# Fitting a minibinder to the strand edge and helix of archease

The surface this binder covers on an archaeal archease has three parts: the edge of a β-strand, the face of a neighbouring helix, and nearby loops. The 70-residue minibinder pairs its second strand with that edge and lays its first helix across the helix and loops.

Target sequence: MDQPFRPLRDGVTYREHTADLWVEARGKDIEEVVNRLVNGLYGVIASSMNVKGEGVRKEIQGEGPDLETALVELLSEVLYMFDAGPYVVVESIVSVERGEKWDRINLSGKWYEFEIPEEHMGMEIKAVTYHGTEIRKEGREMVAKVLLDL

Starting binder: DDLEEVLRLRFPLEDLAEILQEFFGPIRRVSPDAKIAFEVINHGDGTVTMTIYAALSEEARERLERELEQ

A model of the two together, with the target as the first chain:
């Protein structure tokens, strides 16, 4: 099937005008950093959200041959839950498992259906990408940086 | 083809979505095909620093400045 073809916002034809959005978070450990990245993702999408119902406890995960890959996979799952559920996570707990050839980042918390008032809508995130993803230690801080495709 | 810093602001995380929207539109209006990159640093204290980079001609940059002034 052919590539999607979208009209321009103000014109007859629209090609996707992508922008790069780097989100960086810092914290005392990777668990705190990952939580801050999740909140960063939500902050890009909306200034506020109205959660509905009681919420459901659920764990999601990202896996890969290194921690950076696991991070991208996890954040991609967060985005999927946002788009498909739709669900957002509140009060998440993050844990990291590191193996010889495989790393996993788990995120568990309460997931709620939500609504975003039109006046609080932000940018659409099309994808969490692998390009340039970095997790590093700077002094006593952990730092992670991911590239979002808008 | 040169990404240059256009703007750097620090503000509450809760304002990120609105502020991103506020600057994305004007940049696209003055330069529809420009490469744009945003960098957002979540400091963990409730604030973020956003830096906007764009590959703009001097003319487009001047137009953008006028548009952002009101």
């Amino acid at each position: 099937m052919d590539q999607p073809f979208r009209p321009l916002r103000d014109g007859v034809t629209y090609r996707e005008h992508t922008a790069d959005l780097w989100v960086e978070a810092r914290g005392k450990d990777i668990e705190e950093v990952v939580n801050r990245l999740v909140n960063g993702l939500y902050g890009v999408i909306a200034s506020s959200m109205n959660v509905k119902g009681e919420g459901v406890r659920k764990e999601i995960q990202g896996e890969g041959p290194d921690l950076e890959t696991a991070l991208v996979e996890l954040l991609s799952e967060v985005l999927y839950m946002f788009d498909a559920g739709p669900y957002v996570v509140v009060e998440s707990i993050v844990s990291v498992e590191r193996g010889e050839k495989w790393d996993r980042i788990n995120l568990s918390g309460k997931w709620y259906e939500f609504e975003i008032p039109e006046e609080h809508m932000g940018m659409e995130i099309k994808a969490v990408t692998y390009h340039g993803t970095e997790i590093r230690k700077e002094g006593r801080e952990m730092v992670a940086k991911v590239l979002l495709d808008l | 083809d040169d990404l240059e810093e256009v703007l750097r602001l620090r503000f509450p995380l809760e304002d990120l979505a609105e502020i991103l929207q506020e600057f994305f539109g004007p940049i696209r209006r003055v330069s529809p095909d420009a490469k744009i990159a945003f960098e957002v640093i979540n400091h963990g204290d409730g604030t973020v620093t956003m830096t906007i980079y764009a590959a703009l001609s001097e003319e487009a940059r001047e137009r953008l400045e006028r548009e952002l002034e009101q």

All structures and binding effects here are predicted by computer, and none is measured in a laboratory. Each mutant is made from, and compared with, the best design so far, called the template. Mutations are always in the binder.

## The binder's helix and pairing strand

The first mutant combines L16W, F24H and F38L, and the modelled interface deteriorates sharply. In the template, L16 rests on target G43 and V44, F24 on target M123, and F38 on target A19, L21 and L150. The mutant has no reliable placement on the target. Three hydrophobic contacts change together, so none can be singled out.

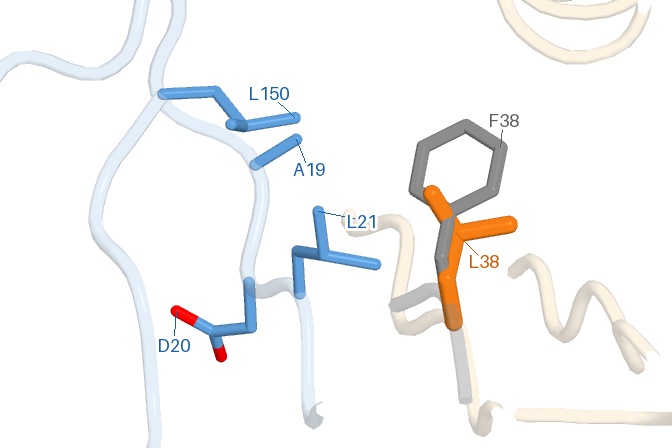
F38L superimposed on the template's pose near target A19, D20, L21 and L150, with the old side chain gray, the new one orange and target residues blue. Each close-up shows one of several predicted models, with close polar atoms joined by dashes; the text counts only contacts that most of the models share.

L20F is expected to hurt badly. Leucine fits against target V44 and M123, whereas phenylalanine leaves the binding mode uncertain. The ring is also hydrophobic, so its size or shape is the likely problem.

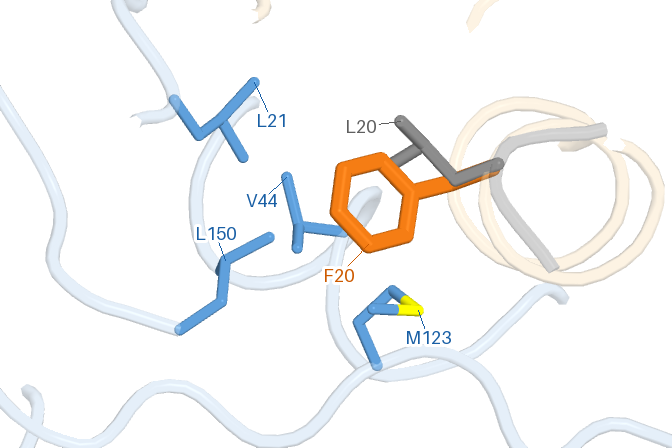
L20F superimposed on the template's pose, with target L21, V44, M123 and L150.

With I41H, the modelled interface deteriorates severely. Isoleucine lies against target E24, and with histidine no dependable complex emerges. β-branched residues favor strands, so the mutation may weaken the pairing strand itself.

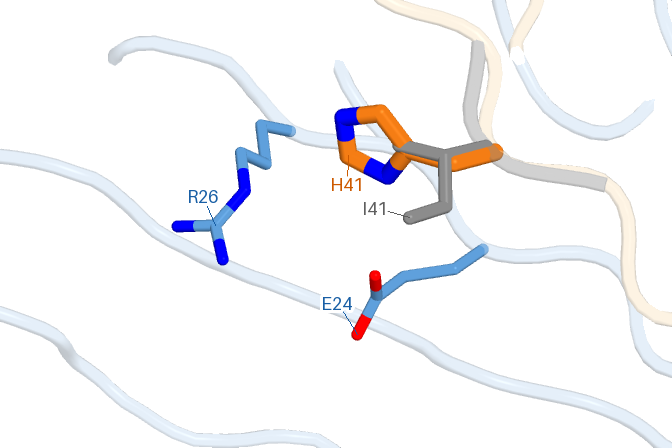
I41H beside target E24 and R26.

Together, F24D, R28Y and V40N are expected to hurt greatly. Binder F24 and V40 cover target M123 and L21, and R28 hydrogen-bonds to the backbone of target T18. The mutant's position cannot be predicted with confidence. Polar groups at two hydrophobic contacts are a plausible cause.

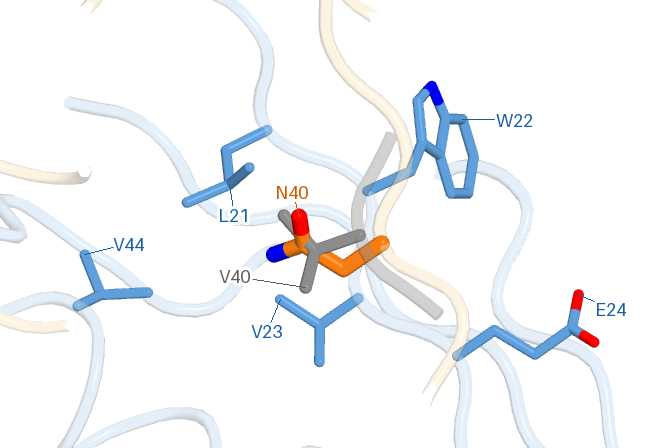
V40N superimposed on the template's pose, with target L21 through E24 and V44.

N42R makes the modelled interface deteriorate. Asparagine touches target A25 and hydrogen-bonds to the backbones of target E24 and R36, while the arginine mutant finds no convincing pose. A long cationic side chain may be awkward so near the target's own R36.

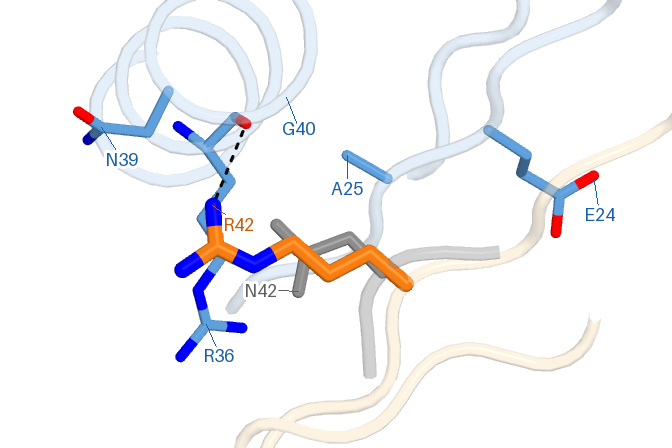
N42R among target E24, A25, R36, N39 and G40.

L20D is expected to hurt heavily. A carboxylate replaces the leucine lying on target V44 and M123, and the pose again becomes unreliable. Taken with L20F, this suggests a site that needs both nonpolar character and a particular shape.

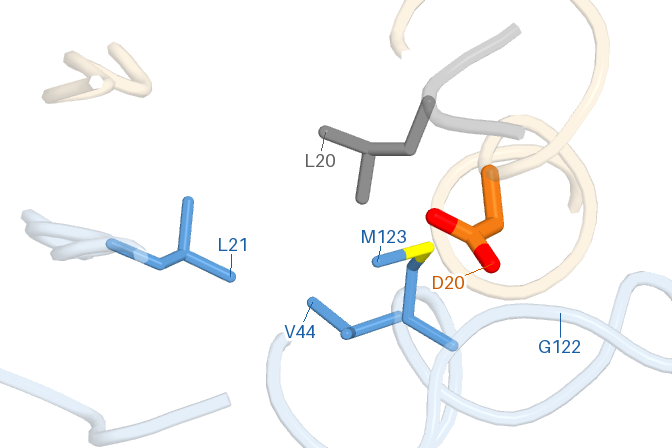
L20D superimposed on the template's pose, with target L21, V44, G122 and M123.

## Along the target's strand edge

With A37R, the modelled interface improves. Alanine only grazes target D20, but arginine reaches target W22, and a long cationic side chain is a good chemical match for an indole ring. Elsewhere, binder F24 gains contact with target A19, while binder E39 loses its salt bridge to target K145. This mutant becomes the template.

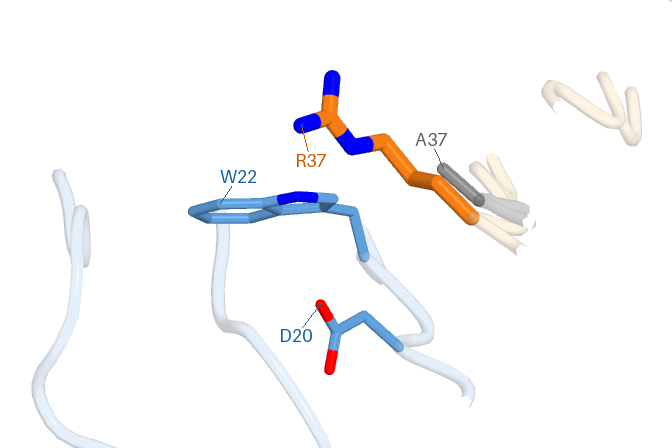
A37R next to target D20 and W22.

The trio R28A, V40I and N42I is expected to help. I40 touches target V23 as well as L21. I42 gives up the hydrogen bond to target R36 but lies against it and against target V23 and A25. Strand pairing holds, and A28 lets go of target T18. Fuller nonpolar packing probably explains the gain, though the individual shares are unknown. All three mutations carry forward.

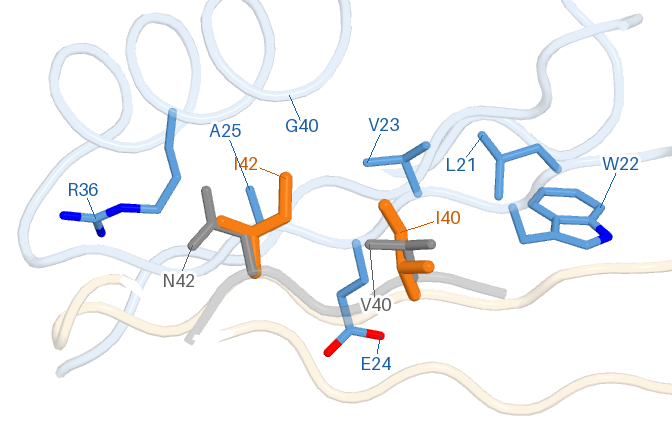
N42I and V40I along target L21 through A25, with R36 and G40.

## The loops at either end of the site

Under Q21E, F24D and I41H, the modelled interface deteriorates markedly. E21 keeps target G122 but loses M123. D24 scarcely reaches that methionine and abandons target H17 and A19. H41 adds a hydrogen bond to target E24, which does not rescue the mutant. The lost aromatic packing may matter, but I41H is already predicted to be damaging alone.

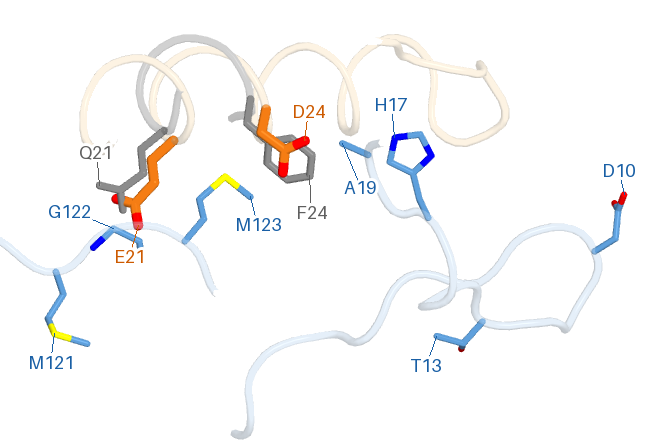
Q21E and F24D near target H17, A19 and M121 through M123.

G44M is expected to help. Glycine, in the loop after the pairing strand, hardly meets target R36. Methionine spreads over target R26, G27, K28 and E141, and binder I42 gains a backbone hydrogen bond with target R26. Charged residues have nonpolar stems, which a flexible methionine can plausibly cover. The template now includes M44.

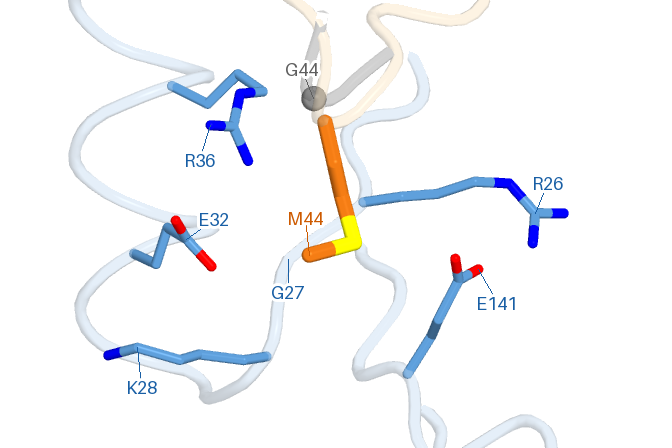
G44M amid target R26, G27, K28, E32, R36 and E141.

Combining Q21R, F24Y and I40V leaves the modelled interface about level. R21 hydrogen-bonds to the backbone of target M121 instead of G122, and loses glutamine's packing. Y24 still covers target A19 and M123, and V40 keeps all of isoleucine's partners, hinting that either branched residue can serve. The template stays.

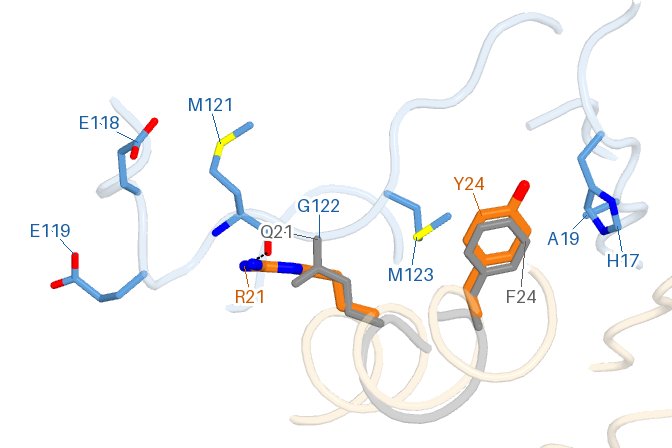
Q21R and F24Y with target H17, A19 and M121 through M123.

## Across the target's helix and its flanks

L16N, R37M and I42V are jointly expected to hurt a great deal. N16 hydrogen-bonds to the backbone of target G43 but loses target V44. M37 still touches target W22, now without a charge. The shorter V42 keeps its strand pairing but leaves target V23 and A25, and binder M44 shifts from target R26 toward R36. Thinner hydrophobic packing is a likely contributor.

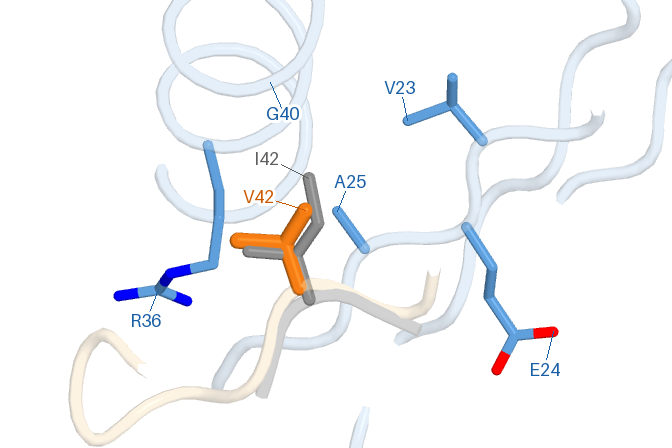
I42V beside target V23, E24, A25, R36 and G40.

K35R is expected to make little difference, and it is not kept. Neither side chain has a lasting contact with the target from this loop position, and the charge is unchanged.

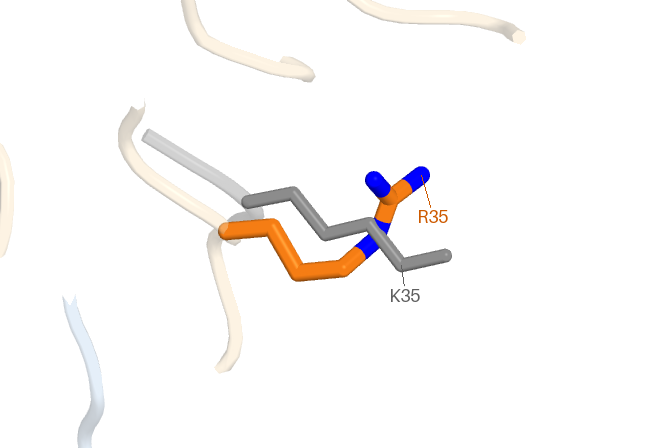
K35R, with no target residue near enough to draw.

The modelled interface deteriorates with E14K, L16F and Q21L. Position 14 only brushes target S47 either way, and F16 retains target G43 and V44. L21 stays against target G122 and M123 but cannot make glutamine's hydrogen bond to G122. Binder L20 also loses target V44, perhaps because the bulkier F16 nudges the helix.

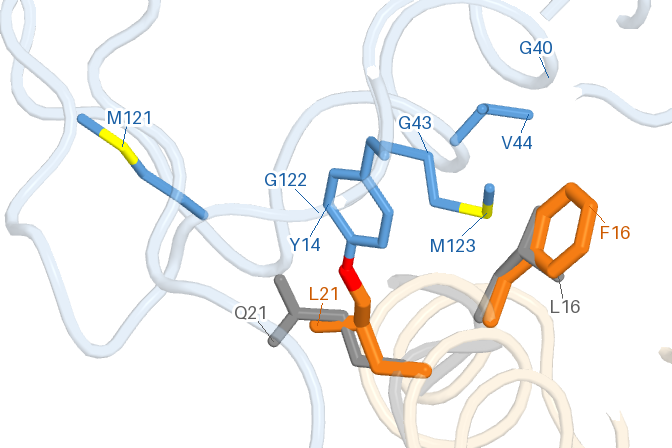
Q21L and L16F near target G40, G43, V44, G122 and M123.

A17L, A34Q and R37I together are expected to hurt severely. L17 reaches target G122 but loses alanine's backbone hydrogen bond to target G43. Q34 loses the backbone bond to target H17, and I37 scarcely meets target W22. Binder L13 and L16 also come away from the target's helix, suggesting that leucine at 17 wedges the helices apart.

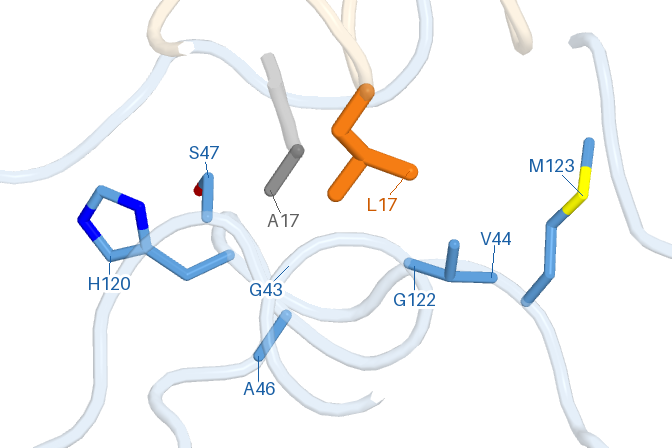
A17L with target G43, V44, A46, S47, G122 and M123.

The mutant carrying E4R, L13F and D33G improves the modelled interface. Where L13 touches target N39, F13 lies over target G40 and G43, whose lack of side chains leaves room for a flat ring. Position 4 makes no lasting contact, and position 33 remains marginal. The binder's loop loses its backbone bonds to target H17, while R37 gains a salt bridge with target D20 and F38 gains contact with target L150. No one mutation can be credited, and all three join the template.

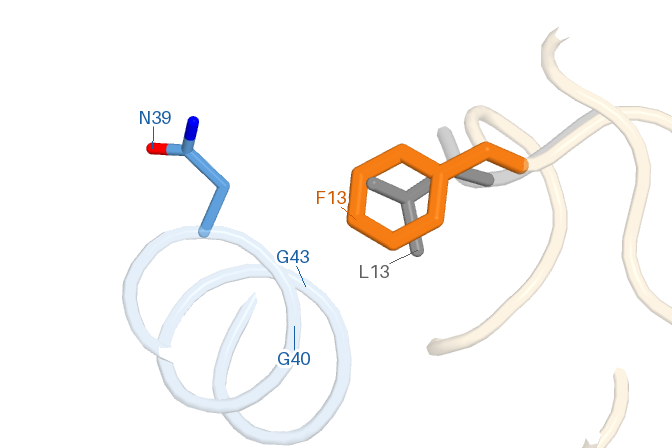
L13F over target N39, G40 and G43.

F24Y alone leaves the modelled interface essentially unchanged. Tyrosine keeps target M123 and trades contact with target A19 for packing and a hydrogen bond with target H17. The exchange appears to be even, and F24 stays.

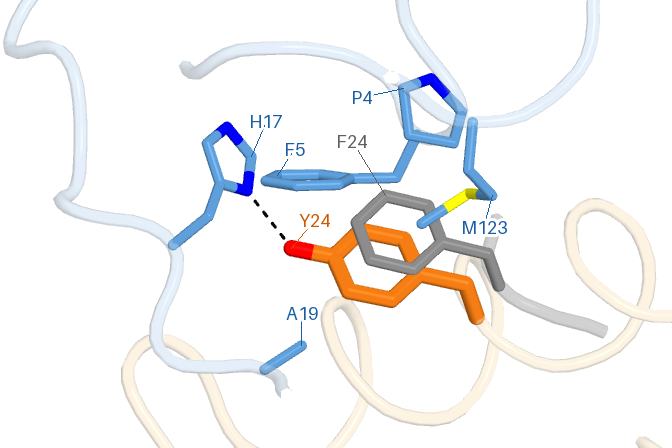
F24Y near target H17, A19 and M123.

## The whole interface

The best design carries E4R, L13F, R28A, D33G, A37R, V40I, N42I and G44M. Its modelled interface is greatly improved over the start and is predicted with confidence.

Final binder: DDLREVLRLRFPFEDLAEILQEFFGPIARVSPGAKIRFEIIIHMDGTVTMTIYAALSEEARERLERELEQ

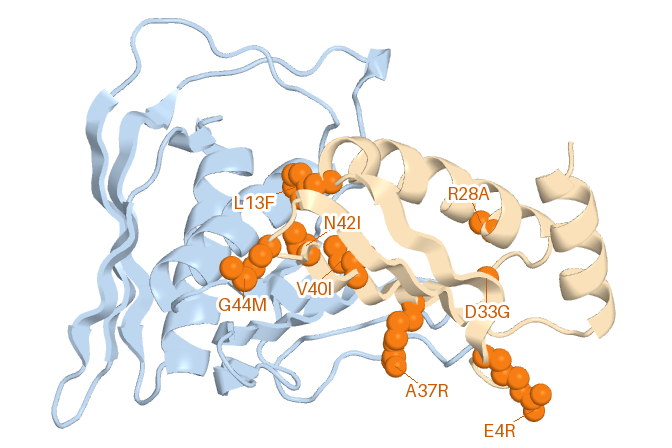
The final complex, with the target pale blue, the binder pale orange and side chains that differ from the start as orange spheres.

The predictions favor a binder strand whose positions 36, 38, 40 and 42 pair with the target's backbone from D20 to R26. Along it, they favor F38 on target L21 and L150, isoleucine or valine at 40, and isoleucine at 41 and 42. Arginine at 37 suits target D20 and W22, and methionine at 44 extends the contact to target K28 and E141.

On the binder's helix, the favored pattern is F13 over the target's glycines, leucines at 16 and 20 against target V44, a small residue at 17, and phenylalanine or tyrosine at 24 on target M123. Q21 supplies a backbone contact with target G122, and arginine appears tolerable there. Several of these preferences rest on combined mutations and are less certain.

The clearest things to avoid are phenylalanine or aspartate at 20, histidine at 41 and arginine at 42. More tentatively, the predictions disfavor bulk at 17 and small polar residues at 16, 24 and 40, where this target seems to want close nonpolar packing.